The starting design was a nanobody (VHH) set against a DUF2834 domain-containing protein from Actinomycetota. All structures and outcomes were computed rather than measured, with each mutation judged by how a structure prediction model rated the interface.

Target sequence: MTQTISSHARKRRRTLWVMTVVGFFVPTAMFGKFFKDNGFGKDSWKKFGEQAAGNLPAAAILADAGLTANAFITWAAWDAHQNKIRGWWVVYPATFGVGICFGAPLYLLMREYKLGDAAFLPREAG

Starting binder: EVQLAESGGGLVEPGGSLRLSCAASGRTFSIIYMGWGRQAPGKQRELVATIDDDGDKAYVDSVKGRFTISRDNAKNTVYLQMNSLKPEDTAVYYCNAKYDEEPYPYGNSWGQGTQVTVSS

Co-folded model of the target and the binder:
């Protein structure tokens, strides 16, 4: 059996794979460096929180990321139920364990594999 | 594995109508959606219309209001009613099915195609 996907779908898959891989490894490496240098105890987690929210610019970036993650996950939950995307719940550990930069492209990749070009057709109630 | 067989193509004048049919066989219980794509000479194949298990329909903008997709679940058959045909609709029309396939999450099948020619 031979399957063919469009050139547009192939480009979207490639782009989403790159974003997913980078989005996993970049924050994982940065968190890994922090905990290698500081240990993996309560003092290190407290230090992490103080540095992440230690000034208004840092706190603003943290708030932006958190609000964006919430907005994305809210949409992804609705989209996954509408389009019956199985396994969509992995977006939670991906986002809160690694970051929204991993969770978002991961969900979009899962969505791309199920829908492909069909995702771009305007829907009509049947 | 899902096999698809199209029929109903032909030559019509602008403004005419055609009805395409596609019968599915094999592992039809695993089908997520069925649909139609078309490929005009020198162009890539594009999806035109889809219909899923729940009967939800989707159309590309260029055919909305003119084409209607429908399904007969008892016969595992999907239809494309094409009205108000334009010369721009001239293409080979292919039936498409997307289905669950393990270990891969999804499989994709295309039929052999049926020629639709709209010419005065």
């Amino acid at each position: 059996m031979t399957q063919t996907i469009s050139s547009h779908a192939r480009k979207r898959r490639r782009t989403l794979w790159v974003m997913t891989v980078v989005g996993f490894f970049v924050p994982t490496a940065m968190f890994g460096k922090f905990f290698k240098d500081n240990g993996f105890g309560k003092d290190s987690w407290k230090k992490f929180g103080e540095q992440a929210a230690g000034n208004l610019p840092a706190a603003a970036i943290l708030a932006d990321a958190g609000l964006t993650a919430n907005a994305f996950i809210t949409w992804a939950a609705w989209d996954a139920h509408q389009n019956k995307i199985r396994g969509w719940w992995v977006v939670y550990p991906a986002t809160f364990g690694v970051g929204i930069c991993f969770g978002a492209p991961l969900y979009l990749l899962m969505r791309e594999y199920k829908l492909g070009d069909a995702a771009f057709l305007p829907r009509e109630a049947g | 594995e899902v096999q698809l067989a199209e029929s109903g193509g032909g030559l019509v004048e602008p403004g005419g109508s055609l009805r395409l049919s596609c019968a599915a066989s094999g592992r039809t219980f695993s089908i997520i959606y069925m649909g139609w794509g078309r490929q005009a000479p020198g162009k890539q194949r594009e999806l035109v219309a889809t219909i899923d298990d729940d009967g939800d329909k989707a159309y590309v903008d260029s055919v909305k209001g003119r084409f209607t997709i429908s399904r007969d679940n008892a016969k595992n058959t999907v239809y494309l009613q094409m009205n108000s045909l334009k010369p721009e609709d001239t293409a080979v029309y292919y039936c498409n099915a997307k289905y669950d396939e393990e270990p891969y999450p999804y499989g994709n099948s295309w039929g052999q195609g049926t020629q639709v020619t709209v010419s005065s």

Numbering runs sequentially along each chain. The binder sat across the target's C-terminal helical region and the tail beyond it. Its CDR1 rested on target K114 and A118, while CDR2 followed the tail through backbone hydrogen bonds and formed salt bridges with target K84 and R123. CDR3 lay against target Y113 and reached the target's N-terminus.

## Design 1: N108D

Binder N108, in CDR3, made a backbone hydrogen bond to target Q3. Changing it to aspartate left predicted binding about the same, and the starting design was kept. D108 had no stable partner, but binder P105 settled against target Y113, perhaps compensating.

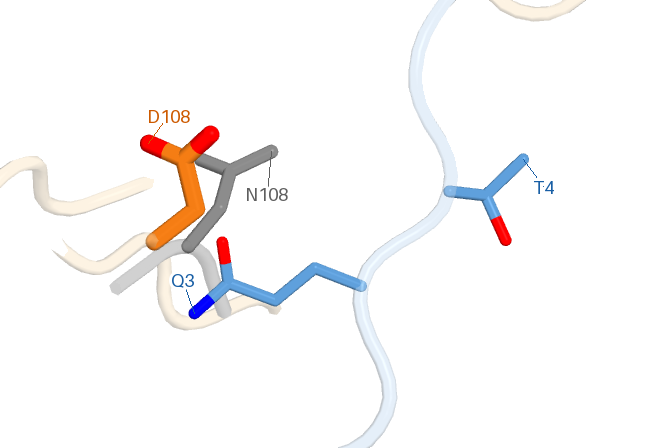
N108D near target Q3 and T4, with the old side chain gray, the new one orange and target residues blue. Each close-up shows one of several predicted models, with close polar atoms joined by dashes; the text counts only contacts that most of the models share.

## Design 2: Y33Q

This mutation put glutamine in place of the CDR1 tyrosine resting on target A118. The calculation disfavored it and could not place the binder reliably. A flexible amide probably covered the small, nonpolar alanine less well than a ring.

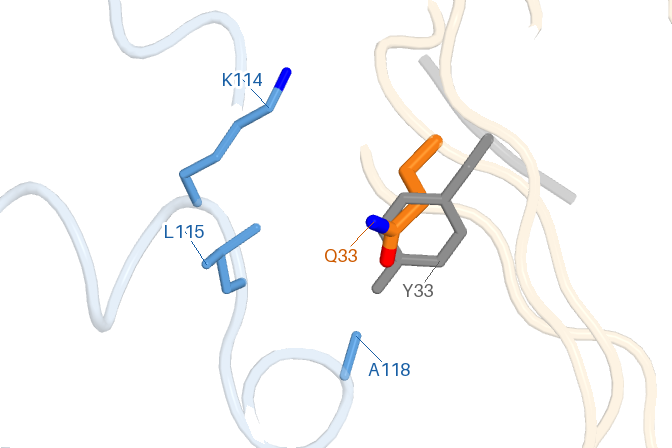
Y33Q beside target K114, L115 and A118.

## Design 3: K98Y and N108D

Binder K98 hydrogen-bonded to the backbone of target Y113 and leaned on target K114, close to the like charge of target R13. It became tyrosine, alongside N108D near target Q3. The pair ranked below the starting design. No dependable pose emerged to show either mutation's part.

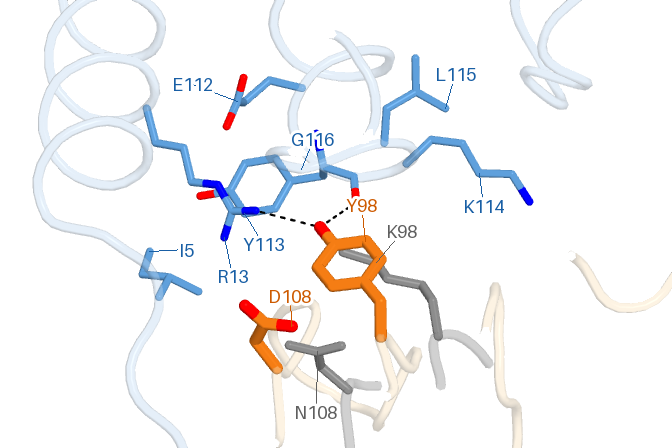
K98Y and N108D with target I5, R13 and E112 through G116.

## Design 4: K98Y

Here the lysine beside target R13, Y113 and K114 was replaced alone. The mutation was predicted to weaken binding, and the binder's placement became uncertain. Any relief of charge repulsion was apparently outweighed, perhaps because the ring fitted poorly into the loop as it then stood.

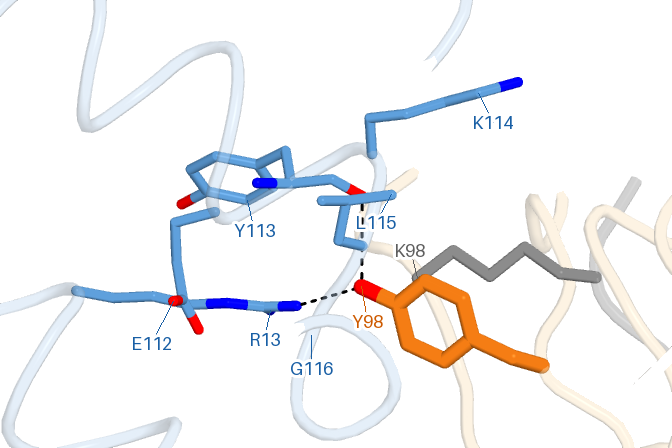
K98Y among target R13 and E112 through G116.

## Design 5: Y59L and Y106F

Binder Y59, which paired backbones with target P122 and touched target E124, became leucine. Binder Y106, lying against target Y113 and K114, became phenylalanine. By the model, this design was less likely to bind than the start. Both mutations removed a hydroxyl, but without a trustworthy pose neither could be singled out.

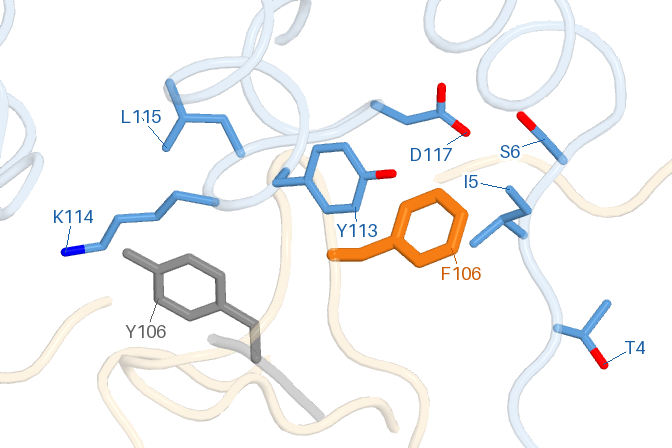
Y106F laid onto the earlier design's pose, near target T4, Y113 and K114.

## Design 6: D52Q, A58G, G107T and S109L

In CDR2, D52 formed a salt bridge with target R123, and A58 touched target L121 and R123. In CDR3, G107 and S109 only grazed target Q3 and M1, respectively. Mutating all four brought a predicted loss against the start and left the pose unresolved. Removing the charge that faced the arginine was one possible cause.

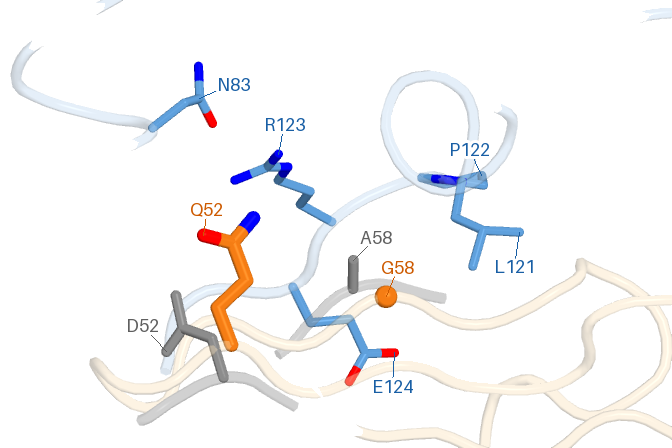
A58G and D52Q with target N83 and L121 through E124.

## Design 7: Y106P

Proline replaced the binder tyrosine that lay against target Y113 and K114. The design ranked lower than the start, with no well-defined placement. Proline offers less surface and restricts the backbone, and this version of the loop may have had nothing to make up for the missing ring.

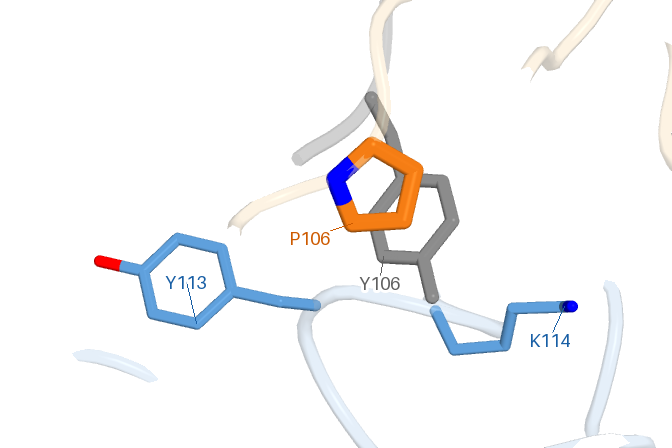
Y106P beside target Y113 and K114.

## Design 8: A58G, K98E, Y104F and Y106F

Binder A58 touched target L121 and R123, binder K98 and Y106 both met target Y113 and K114, and binder Y104 had no lasting contact. The four mutations were disfavored relative to the start. A glutamate at position 98 might have attracted target R13, but the complex was too uncertain to show such a pairing or explain the loss.

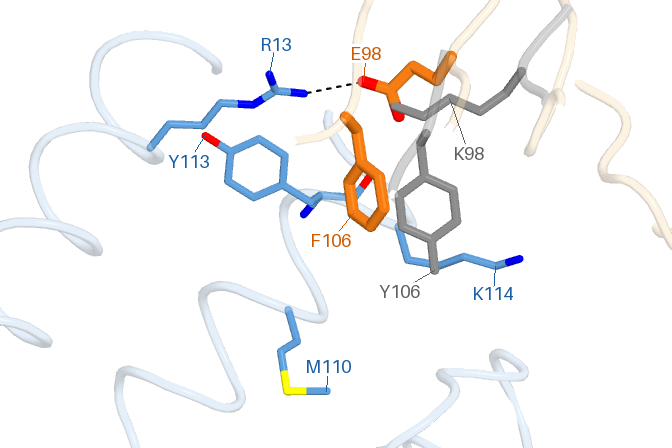
K98E and Y106F with target R13, M110, Y113 and K114.

## Design 9: E101P

Binder E101, a CDR3 residue that only brushed target Q3, became proline. This was predicted to strengthen binding, and the mutation was carried forward in the best design so far. P101 made no persistent contact itself, while binder P105 came to rest on target Y113. The benefit was probably indirect, with proline steadying a loop shape that suited the target.

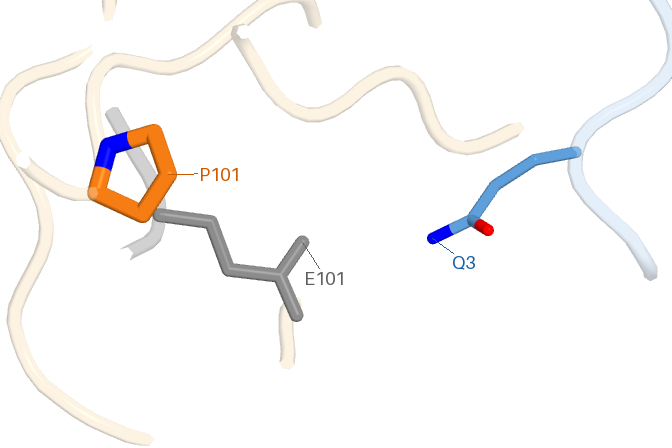
E101P near target Q3.

## Design 10: K98Y and N108D

With P101 in place, binder K98 still met target Y113 and K114, while binder N108 skimmed target Q3, T4 and I5. Mutating both ranked lower than design 9. The model found no convincing pose, so the new proline apparently did not suffice to accommodate the pair.

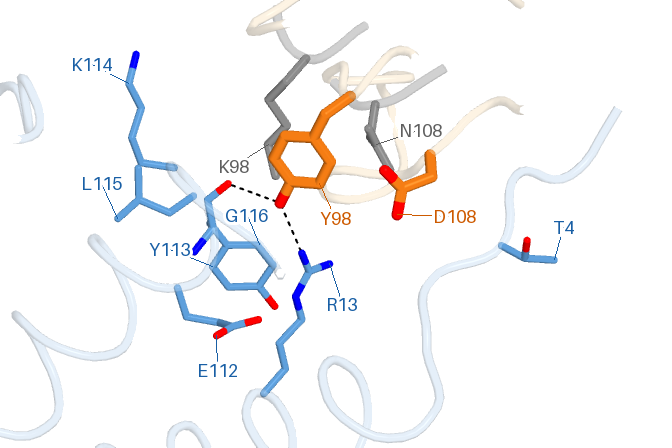
K98Y and N108D with target T4, R13 and E112 through G116.

## Design 11: D53E and Y59T

In the best design so far, binder D53 formed a salt bridge with target K84, and binder Y59 lay along target P122 and E124. The calculation was essentially indifferent to the two mutations, and neither was kept. E53 preserved the salt bridge, while T59 retained the backbone bond to target P122 and hydrogen-bonded to target E124. CDR2 gained packing along the tail, but binder P105 left target Y113. The tolerance likely reflected a conserved charge and a backbone bond that needed no aromatic ring.

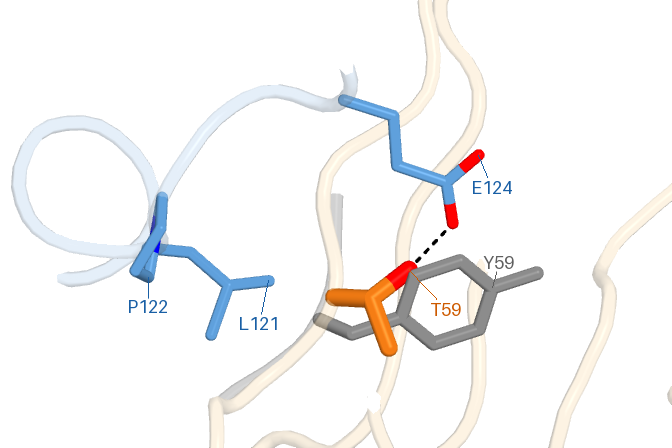
Y59T beside target L121, P122 and E124.

## Design 12: K98Y

Tyrosine alone was introduced into design 9, replacing the lysine that touched target Y113 and K114 near target R13. The predicted loss was large, and no reliable arrangement remained. As in the earlier K98Y designs, binder Y106 was still present, and the two rings may have competed for the same patch.

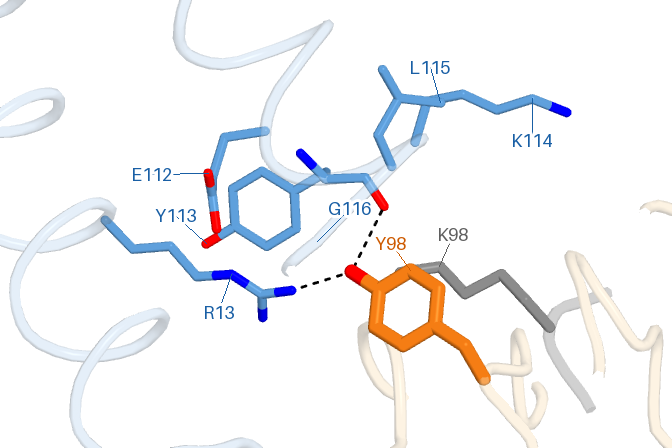
K98Y with target R13 and E112 through G116.

## Design 13: I32N, K57T, E102T and P103E

Binder I32 pressed on target K114, and binder K57 paired backbones with target E124 and touched target G126. In CDR3, E102 formed a salt bridge with target R86, while P103 had no regular partner. With all four mutated, the model rated the binder far less likely to bind than design 9 and could not settle its position. Lost nonpolar packing, a lost charge pair or a looser loop could each have contributed.

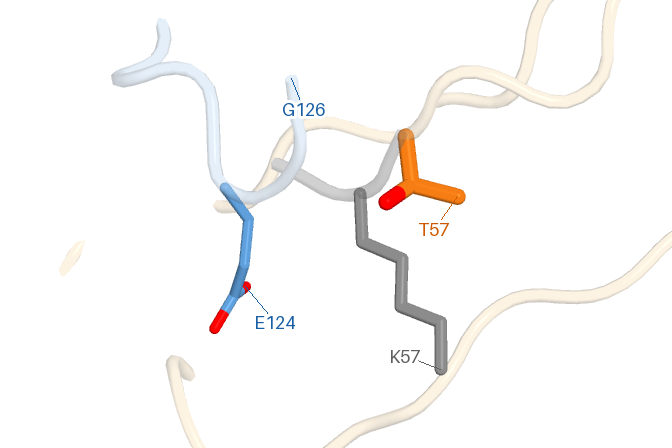
K57T near target E124 and G126.

## Design 14: N108D

Aspartate replaced binder N108, which in design 9 lightly touched target Q3, T4 and I5. The design ranked far lower and lacked a credible pose. Such faint contacts did not explain the drop. Since the same mutation had been neutral in the starting design, its effect seemed to depend on the rest of CDR3.

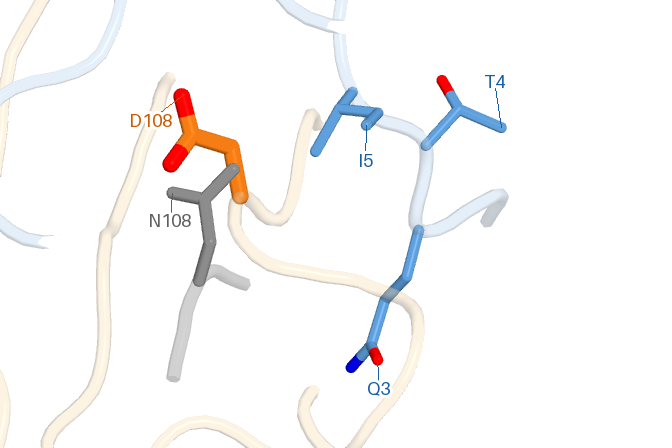
N108D beside target Q3, T4 and I5.

## Design 15: K98Y and Y106P

Both binder residues that met target Y113 and K114 in design 9 were mutated together, K98 to tyrosine and Y106 to proline. The calculation favored the pair, making this the best design so far.

The pose shifted. Binder Y98 hydrogen-bonded to target R13 and the backbone of target Y113, and lay against target L115 and G116. Binder P106 rested on target Y113 and made a backbone hydrogen bond to target R13. Binder Y33 gained hydrogen bonds to the target backbone at L115 and A118. Binder D56 switched its salt bridge from target R123 to K84, which binder D53 released.

Each mutation had been disfavored alone, although Y106P had been tried alone only without P101. The smaller proline plausibly made room for the new ring, turning target R13 from a repelling neighbor into a hydrogen-bond partner.

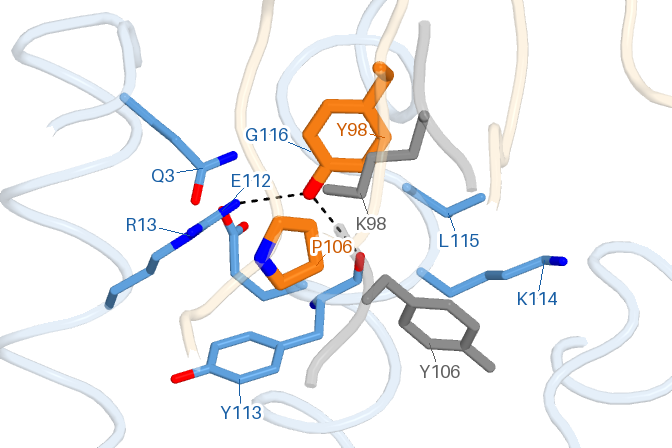
K98Y and Y106P with target Q3, R13 and E112 through G116.

## Design 16: A58G, Y99N, G107E and N108D

In design 15, binder A58 touched target L121, binder Y99 and G107 grazed the target's N-terminus, and binder N108 hydrogen-bonded to the backbone of target T4. The four mutations produced a predicted gain, and all were carried forward.

Binder E107 now lay against target T4, and binder D108 kept the backbone pairing with it despite sitting near the like charge of target D117. Binder G58 only skimmed the tail and N99 had no stable contact, but binder T50 and D56 gained hydrogen bonds to target R123. Small adjustments along both ends of the target may have helped, though no single mutation could be credited.

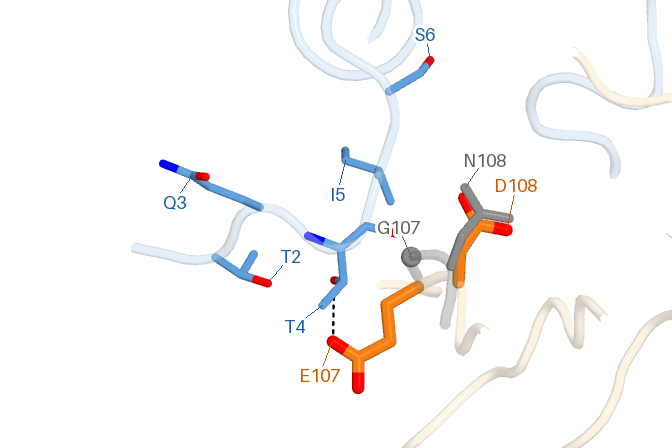
N108D and G107E beside target T2 through S6.

## Design 17: Y33P

Binder Y33, which now covered target A118 and hydrogen-bonded to the target backbone at L115 and A118, became proline. This was predicted to weaken binding greatly relative to design 16, and the pose became indeterminate. Proline has neither the aromatic ring nor the hydroxyl, and may also have distorted CDR1.

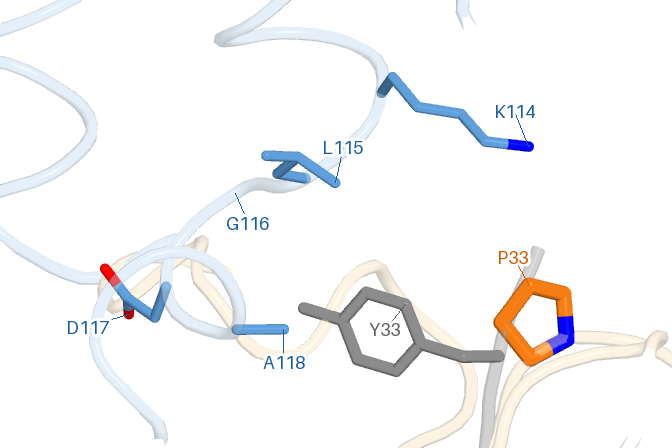
Y33P laid onto the earlier design's pose, with target K114 through A118.

## The resulting interface

Design 16 was the best overall, carrying A58G, K98Y, Y99N, E101P, Y106P, G107E and N108D. It ranked far above the start, although its predicted interface was only moderately confident.

Final binder: EVQLAESGGGLVEPGGSLRLSCAASGRTFSIIYMGWGRQAPGKQRELVATIDDDGDKGYVDSVKGRFTISRDNAKNTVYLQMNSLKPEDTAVYYCNAYNDPEPYPPEDSWGQGTQVTVSS

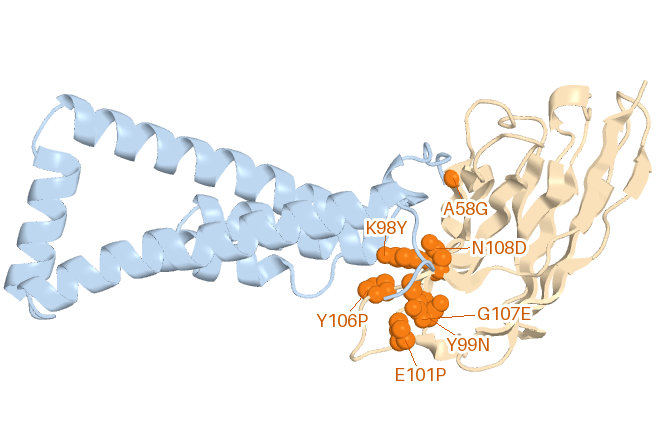
The final complex, with the target pale blue, the binder pale orange and side chains that differ from the start as orange spheres.

Against this target, the predictions favored tyrosines at binder positions 33 and 98, where rings could cover the target's Y113 to A118 stretch and hydroxyls could reach its backbone. Y98 was favored only alongside proline at 106, in a loop that already held proline at 101. Nonpolar binder residues I32, L47 and P105 supplied the surrounding packing. Acidic side chains at binder 52, 54 and 56 gathered around target K84, while binder 57, 59 and 108 held the target's two ends through backbone hydrogen bonds.

The predictions argued against replacing binder Y33 with glutamine or proline, and against placing tyrosines at both 98 and 106. Sets of mutations that removed an acidic partner of a target arginine were also disfavored. Aspartate at binder 108 depended strongly on context, so CDR3 mutations were best judged together with their neighbors.